# Side-chain recognition between a minibinder and ribonuclease VapC

The target was the bacterial ribonuclease VapC.

Target sequence: MIFLDTSAIYALADKADTNHMVAHNKFEEVLKSGETFLLHNYILLESAALLQARLGLPSALLFLKDAKSFEVEWVDLDLHEEAAKSLERIGKRGISLVDCTSFLVMRRKGVQEVLAFDPDFHDQGFTIY

Starting binder sequence: HKTEQDIADDLLMLMGFAKGHSRKARRSARKIRKGEASPEERERLIKEMEEDLKDIVERYEERKPDFNPEQRKEGESLVKDAREAYKELL

Backbone model:
């Protein structure tokens, strides 16, 4: 199981993105290996908002339809509060609540690998796929 | 007009969606066979997977004219597996 970050979702969706081809090839490799992607509903929210703003509503709607096929962790109150505490403790402007939620979901699920173009995952001790 | 990259991206997105559907349909079928789904949950799962299969077939057929023979072979295999996985729920 490989975690799927917003940075990779955007790179897949935007053909003009510098990382588009790398994201395409890595996504294909994971699918052909029989592995599954994991994300959480804050990634869904962040990705849909970003895609709509940058590429338009049809792109966001297509993503939401396709994301139904992923493994989705639905963030409850306890996970949210723990992520918020982690955000305060880390205290870095470049690390968001969504990032902190991702780190916690990955740790709780025992998921070490993430498809992302954000170096913060490596800095938090995860392996970028 | 579509580039070779646009066509490859279309097939990749179809692959992701179709493989995700097939995995979830087979998981749901196992849950139903174990008697772990209520009648209401079983009906919801079947309806949801039927809608996903319809979307997979429509996306493949819409893009099929753009695919080369090898891409069509892959797409046909994905659709076939998606149908087989759906039938396991029934």
């Amino acid at each position: 199981m490989i975690f799927l970050d917003t940075s990779a979702i955007y790179a897949l969706a935007d053909k003009a993105d510098t990382n588009h081809m790398v994201a395409h090839n890595k996504f294909e490799e994971v699918l052909k290996s029989g592995e599954t992607f994991l994300l959480h509903n804050y990634i869904l929210l962040e990705s849909a908002a970003l895609l709509q703003a940058r590429l338009g509503l049809p792109s966001a709607l297509l993503f939401l339809k396709d994301a139904k096929s992923f493994e989705v962790e639905w963030v409850d109150l306890d996970l949210h509060e723990e992520a918020a505490k982690s955000l305060e403790r880390i205290g870095k402007r470049g690390i968001s609540l969504v990032d902190c939620t991702s780190f916690l979901v990955m740790r709780r699920k025992g998921v070490q690998e993430v498809l992302a173009f954000d170096p913060d995952f490596h800095d938090q001790g995860f392996t970028i796929y | 007009h579509k580039t070779e990259q646009d066509i490859a991206d279309d097939l990749l997105m179809l692959m992701g969606f179709a493989k995700g559907h097939s995995r979830k349909a087979r998981r749901s079928a196992r849950k139903i066979r174990k008697g772990e789904a209520s009648p209401e949950e079983r009906e919801r799962l079947i309806k949801e997977m039927e809608e996903d299969l319809k979307d997979i077939v429509e996306r493949y057929e819409e893009r099929k004219p753009d695919f080369n023979p090898e891409q069509r072979k892959e797409g046909e295999s994905l659709v076939k597996d998606a149908r087989e996985a759906y039938k396991e729920l029934l």

All structures were computed rather than measured, and each change in binding reflects how a structure prediction model scored that variant's interface.

Round 1. Binder aspartate 9, which hydrogen-bonded to target His20 and His24 from the first helix, was changed to isoleucine. Computed binding fell steeply, and the starting design remained the parent. The model could not place the variant reliably. Isoleucine cannot accept hydrogen bonds, so the histidines presumably lost an important polar partner.

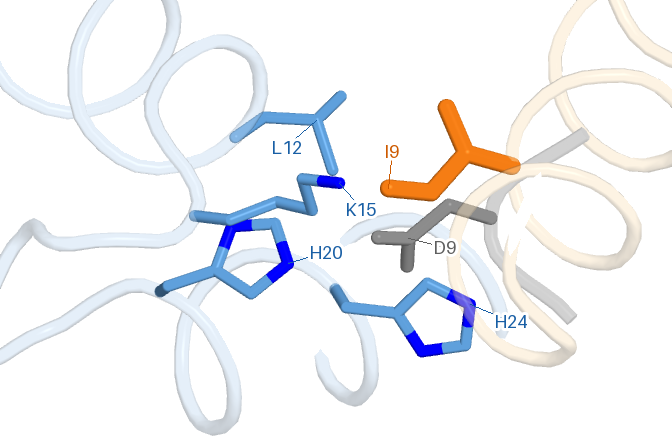
Aspartate 9 to isoleucine near target Lys15, His20 and His24, with the old side chain gray, the new one orange and target residues blue. Each close-up shows one of several predicted models, with close polar atoms joined by dashes; the text counts only contacts that most of the models share.

Round 2. Two binder mutations were combined: alanine 8 to serine and arginine 63 to tyrosine. Ala8 had only grazed target His24, and Arg63 had no lasting contact. The variant was superior by the score and became the parent. Ser8 hydrogen-bonded to His24, while Tyr63 stayed out of the interface. The added hydroxyl at position 8 was the likelier cause, although it was not tested alone.

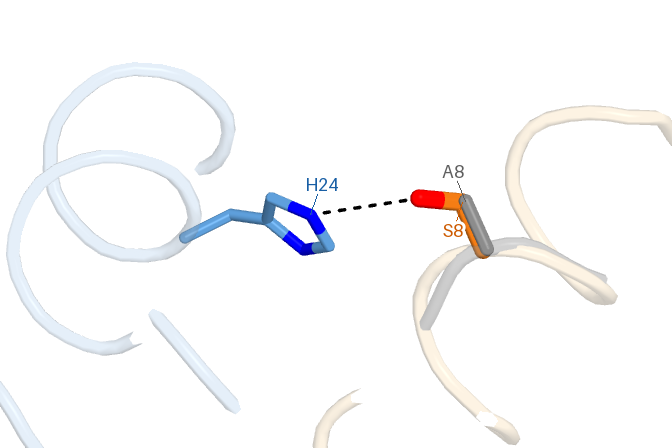
Alanine 8 to serine beside target His24.

Round 3. The binder changed from glycine 20 to serine, arginine 23 to lysine and lysine 24 to valine. On the target, Gly20 had brushed Ser69; Arg23 had engaged Thr36, the Ser69 backbone and, through a salt bridge, Glu71; and Lys24 had met Ser69 and bonded to the Lys68 and Phe70 backbone. The variant was much less likely to bind, by the model, and was dropped. Ser20 gained a bond to the Ser69 backbone, but Lys23 traded its polar contacts for the Gly34 backbone and Val24 disengaged. Dismantling that network probably outweighed the gains.

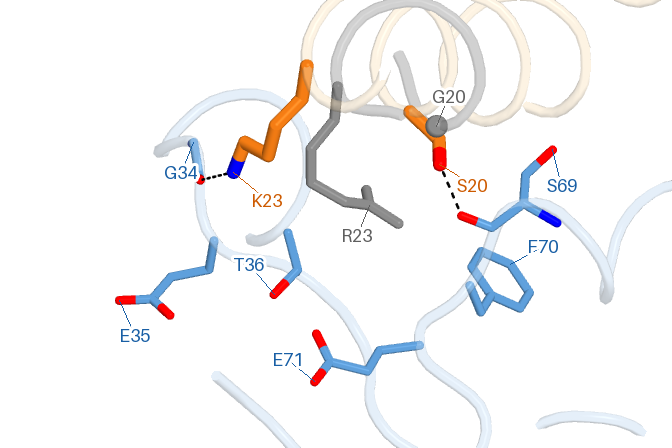
Arginine 23 to lysine and glycine 20 to serine, with target Gly34, Thr36, Ser69 and Glu71.

Round 4. Binder arginine 27 went to glutamine and arginine 59 to lysine. They had formed salt bridges with target Glu71 and Asp66, respectively. Computed binding went down, so the parent stood. Lys59 preserved its bridge, whereas the neutral Gln27 scarcely reached Glu71, which suggested that the lost charge at position 27 mattered more.

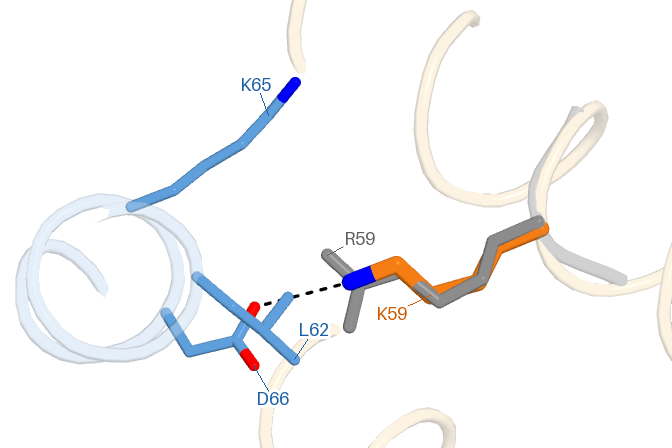
Arginine 59 to lysine near target Leu62, Lys65 and Asp66.

Round 5. The mutations were binder leucine 12 to tyrosine and arginine 23 to phenylalanine. Leu12 had rested against target His24, Phe27 and Glu28, and Arg23 against Thr36, Ser69 and Glu71. By the score the pair was far inferior, and it was discarded. No dependable pose emerged. Tyrosine may have crowded its site, and phenylalanine could supply neither the charge nor the hydrogen bonds of arginine.

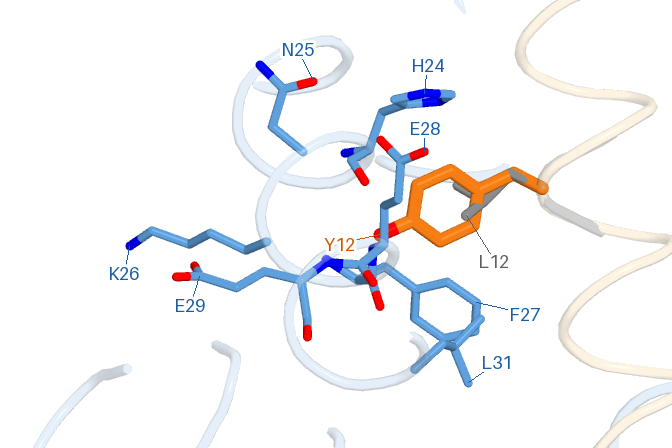
Leucine 12 to tyrosine, superimposed on the parent's pose, among target His24, Phe27, Glu28 and Leu31.

Round 6. Binder methionine 13, which had lain against target Phe27 in the starting design, was changed to arginine. Computed binding went up, and the mutation was carried forward. Arg13 settled against target Leu62. Its long stem could cover nonpolar surface while bringing a positive charge toward nearby Asp66, a plausible advantage even though this structure showed no salt bridge.

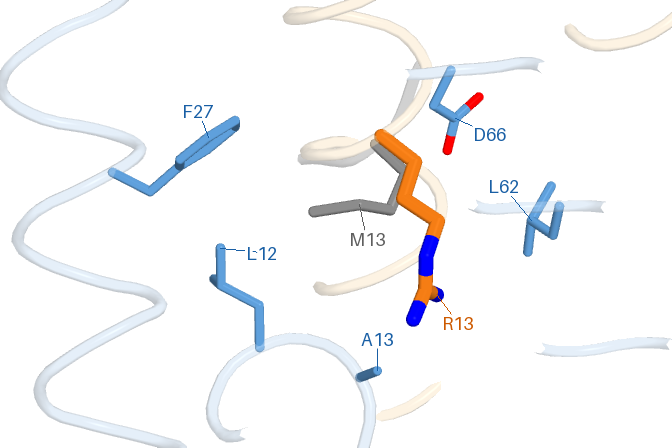
Methionine 13 to arginine, with target Phe27, Leu62 and Asp66.

Round 7. Three binder positions changed: glutamine 5 to methionine, leucine 12 to threonine and lysine 19 to leucine. Gln5 had touched target His20 and Met21, Leu12 its site at His24, Phe27 and Glu28, and Lys19 the side of Leu31. The model judged the variant less likely to bind, and the parent was kept. Met5 retained its neighbors and Leu19 loosened from Leu31. Thr12 stayed in place and even hydrogen-bonded to His24, but perhaps offered too little nonpolar surface.

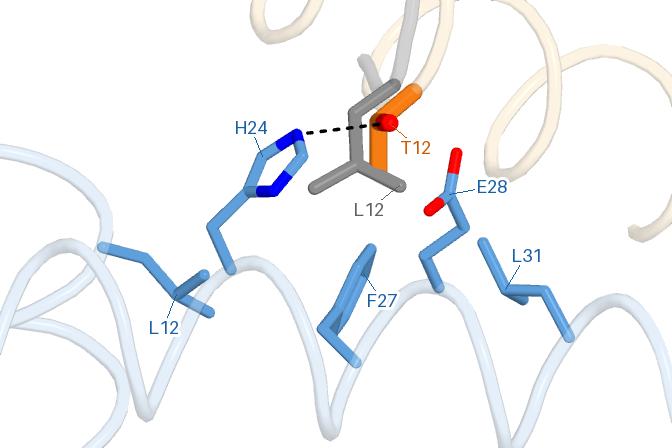
Leucine 12 to threonine beside target His24, Phe27 and Glu28.

Round 8. Binder arginine 23 was changed to leucine and arginine 27 to tyrosine. Both had formed salt bridges with target Glu71, and Arg23 had also met Thr36 and the Ser69 backbone. The result was inferior by the score and was not retained. Leu23 kept only Thr36, and Tyr27 found no stable partner. Leaving Glu71 without either positive charge was the probable cost.

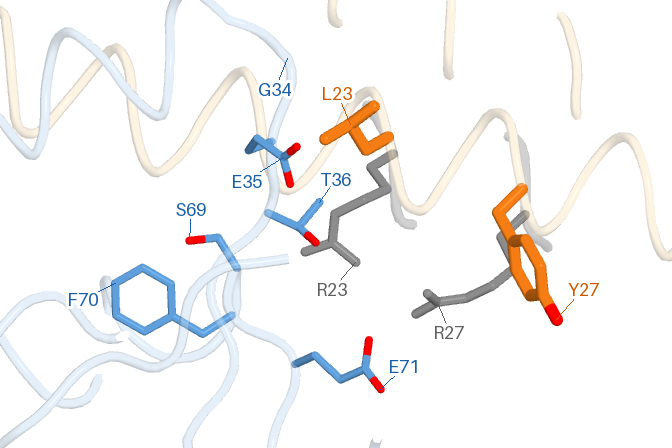
Arginine 23 to leucine and arginine 27 to tyrosine, with target Thr36, Ser69 and Glu71.

Round 9. Binder leucine 89, in the third helix and without sustained target contact, was changed to methionine. Computed binding was essentially unchanged, and the parent stayed. Met89 also lay clear of the target. The salt bridge from binder Asp55 to target Lys65 disappeared, suggesting that it contributed little.

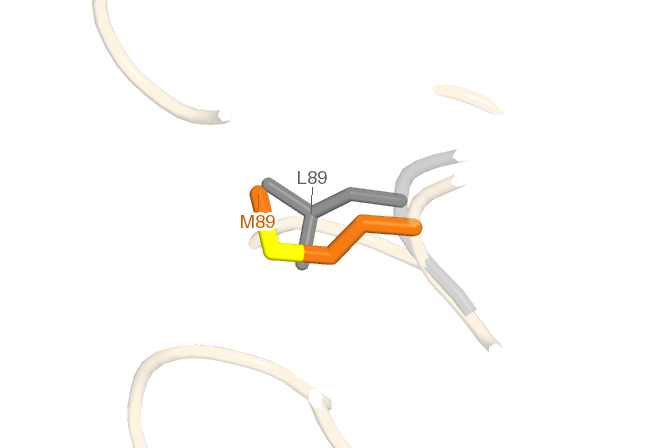
Leucine 89 to methionine, with no target residue near enough to draw.

Round 10. The binder changed from aspartate 9 to asparagine, arginine 13 to tryptophan and aspartate 52 to arginine. The old residues had, in turn, bonded to target His20 and His24, leaned on Leu62, and paired with Lys68. Computed binding dropped sharply, and all three were rejected. Asn9 held only His20, Trp13 lay against target Leu12, Asp66 and Phe70, and Arg52 met Lys68 through packing and a backbone bond. Each mutation removed or reversed a charge, so any could have contributed.

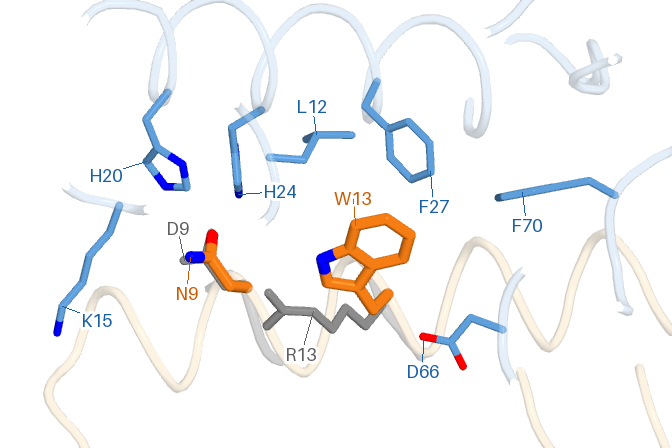
Arginine 13 to tryptophan and aspartate 9 to asparagine, with target His20, His24, Asp66 and Phe70.

Round 11. The binder mutations were phenylalanine 17 to tryptophan, histidine 21 to tyrosine and methionine 49 to lysine. Phe17 had skimmed target Lys65, Asp66, Lys68 and Ser69, His21 had grazed Ser69, and Met49 had no steady partner. This variant was more likely to bind, by the model, and became the parent. Trp17 packed against Lys65 and Asp66 and hydrogen-bonded to the latter, although binder Asp55 and Arg59 lost their salt bridges. Tyr21 and Lys49 made no lasting contact. The larger indole ring, with its hydrogen-bond donor, was the most plausible cause, but it was not isolated.

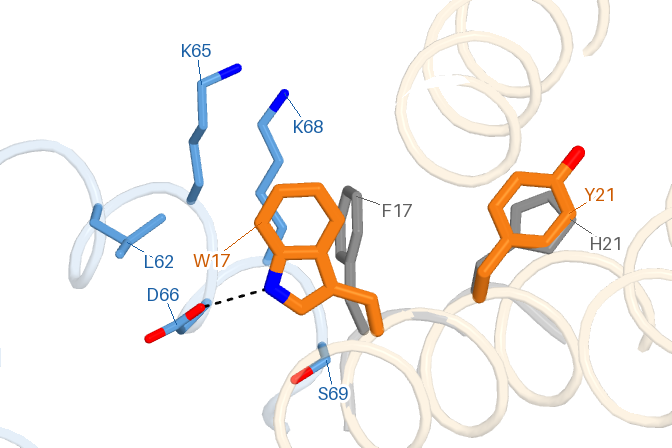
Phenylalanine 17 to tryptophan and histidine 21 to tyrosine, near target Lys65, Asp66 and Ser69.

Round 12. Binder leucine 12, still seated against target His24, Phe27 and Glu28, was changed to tyrosine on its own. The variant proved far inferior by the score and was set aside. Tyr12 kept those neighbors and also reached target Leu12 and Leu31. Wider contact evidently did not mean a better fit, and the rigid ring was probably too bulky for the site.

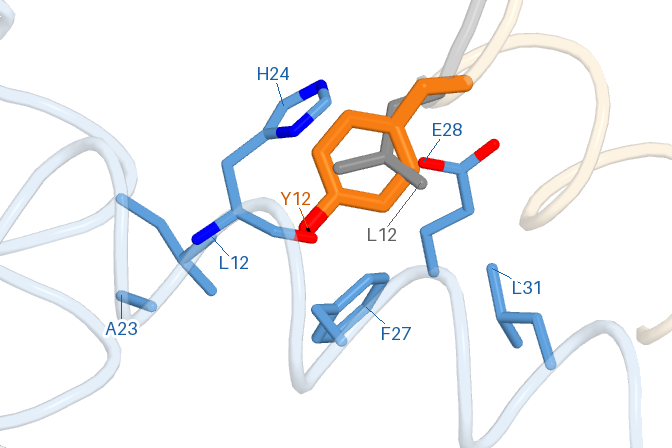
Leucine 12 to tyrosine among target Leu12, His24, Phe27, Glu28 and Leu31.

Round 13. Binder aspartate 9 went to asparagine and leucine 12 to valine. Asp9 had bonded to target His20 and His24, while Leu12 had met His24, Phe27 and Glu28. Computed binding declined, leaving the parent in place. Val12 kept the same neighbors, but Asn9 lost both hydrogen bonds. A neutral amide seemed a poor substitute for the carboxylate, though the shorter valine may have shared the blame.

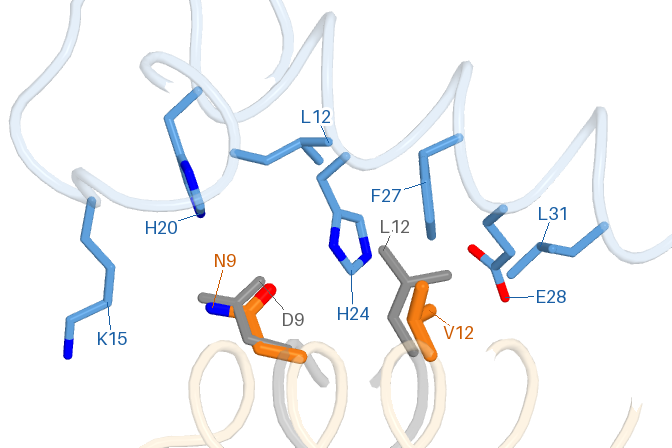
Leucine 12 to valine and aspartate 9 to asparagine, with target His20, His24, Phe27 and Glu28.

Round 14. Binder arginine 13 was changed to tyrosine. In the current parent it lay against target Leu62 and Asp66 and formed a salt bridge with Asp66. The model rated the variant much less likely to bind, and arginine stayed. Tyr13 bonded instead to the backbone of target Leu12, and binder Trp17 lost its hydrogen bond to Asp66. Binder Arg59 regained its bridge to Asp66 but apparently could not compensate.

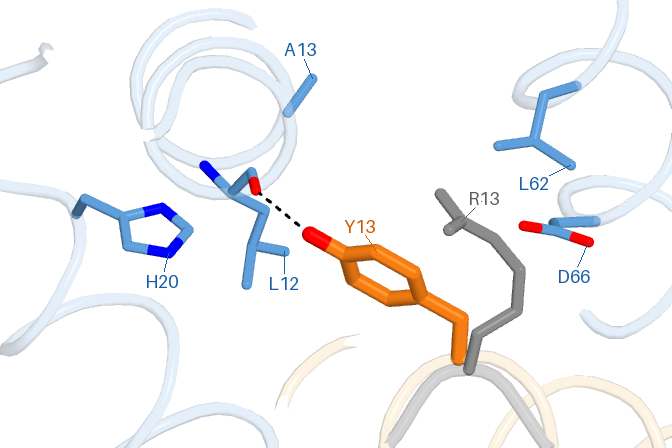
Arginine 13 to tyrosine, with target Leu12, Leu62 and Asp66.

Round 15. The binder changed from methionine 15 to arginine, glycine 16 to alanine and lysine 24 to arginine. Met15 had covered target Leu31 and Lys32, Gly16 had brushed Leu31 and Ser69, and Lys24 had bonded to the Lys68 and Phe70 backbone. Computed binding went down heavily, and the set was abandoned. Arg15 paired with Glu28 but brought its charge close to Lys32. Ala16 gained contacts with Phe27 and Ser69, while Arg24 lost Phe70. Repulsion, crowding and the missing backbone bond were all possible causes.

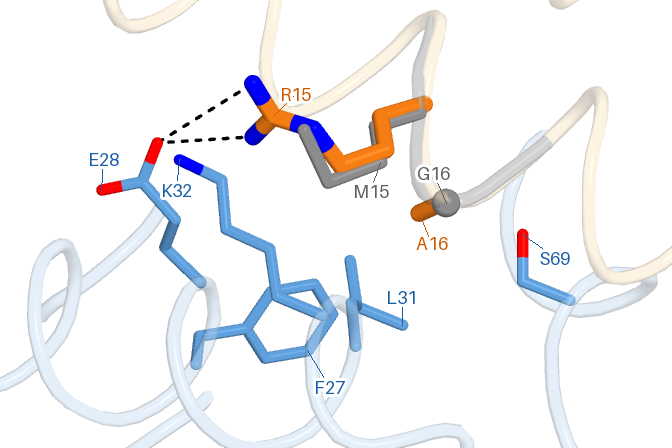
Methionine 15 to arginine and glycine 16 to alanine, near target Phe27, Glu28, Leu31 and Lys32.

Round 16. Binder arginine 13 was changed to phenylalanine and arginine 27 to lysine, replacing the salt-bridge partners of target Asp66 and Glu71. The score placed this variant far below the parent, which was retained. Phe13 packed against Leu62 and Asp66 but offered no charge, and binder Trp17 again lost its hydrogen bond. Lys27 hardly reached Glu71, suggesting that arginine's length mattered there as well as its charge.

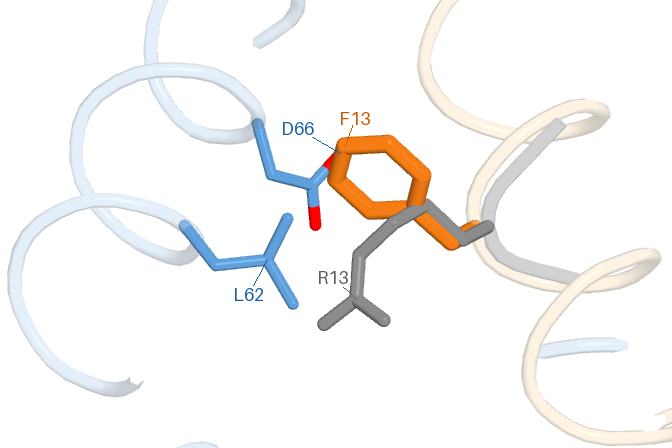
Arginine 13 to phenylalanine beside target Leu62 and Asp66.

Round 17. Binder methionine 15 went to arginine and arginine 23 to lysine. Met15 had rested on target Leu31 and Lys32, and Arg23 had linked Thr36, Ser69 and Glu71. The pair was much less likely to bind, by the model, and was not kept. Arg15 again paired with Glu28, but Lys23 merely grazed Thr36. Binder Asp9 and Trp17 also lost their bonds to His24 and Asp66. Lysine apparently could not span partners as the forked guanidinium did, although the two mutations were not separated.

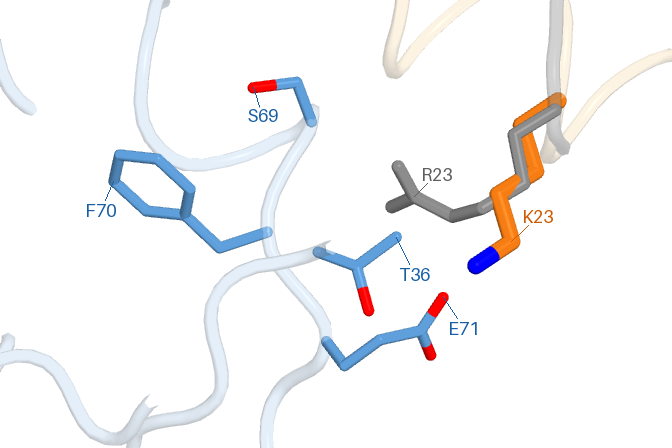
Arginine 23 to lysine, with target Thr36, Ser69 and Glu71.

Round 18. Binder arginine 13, the partner of target Leu62 and Asp66, was changed to leucine. A large fall in computed binding followed, so the parent stood. Leu13 made only glancing contact with either residue, and the bond from binder Trp17 to Asp66 vanished once more. The return of the binder's Asp55 and Arg59 salt bridges did not offset this. The site appeared to need both reach and positive charge.

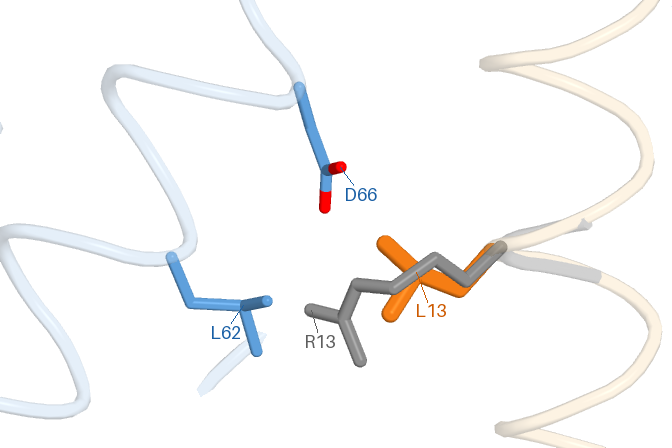
Arginine 13 to leucine beside target Leu62 and Asp66.

Round 19. Binder lysine 19, which lay against target Leu31, was changed to leucine. The variant was about level with the parent by the score and was not adopted. Leu19 made the same contact, implying that lysine had served mainly through its hydrocarbon stem. This also hinted that the loss in round 7 arose at position 5 or 12.

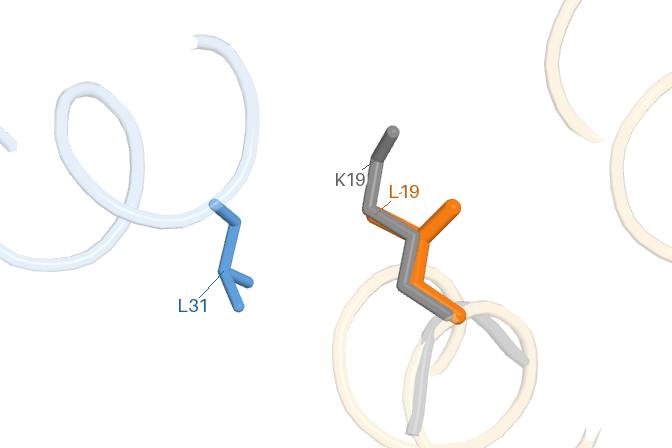
Lysine 19 to leucine beside target Leu31.

The best design was the one from round 11, carrying Ser8, Arg13, Trp17, Tyr21, Lys49 and Tyr63. It was far superior to the start by the score, and its interface was predicted with confidence.

Final binder sequence: HKTEQDISDDLLRLMGWAKGYSRKARRSARKIRKGEASPEERERLIKEKEEDLKDIVERYEEYKPDFNPEQRKEGESLVKDAREAYKELL

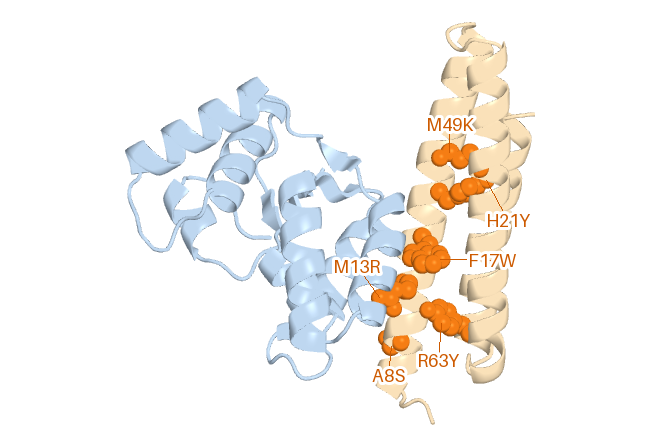
The final complex, with the target pale blue, the binder pale orange and side chains that differ from the start as orange spheres.

The predictions favored an interface carried by the binder's first helix. Single mutations gave the clearest evidence: aspartate at position 9 for target His20 and His24, a medium-sized leucine at 12 against Phe27 and its neighbors, and arginine at 13 across Leu62 and Asp66. Combined mutations supported a small hydroxyl at 8 for His24, methionine at 15 over Leu31 and Lys32, tryptophan at 17 for Lys65 and Asp66, arginines at 23 and 27 for Glu71, and lysine at 24 for the backbone of Lys68 and Phe70. Positions 19 and 89 tolerated the nonpolar replacements tried.

The model disfavored neutral residues at 9 and 13, and tyrosine at 12. Variants with a smaller residue at 12, a positive charge at 15, or any replacement of Arg23 or Arg27, even lysine, also had lower computed binding, though always alongside other mutations.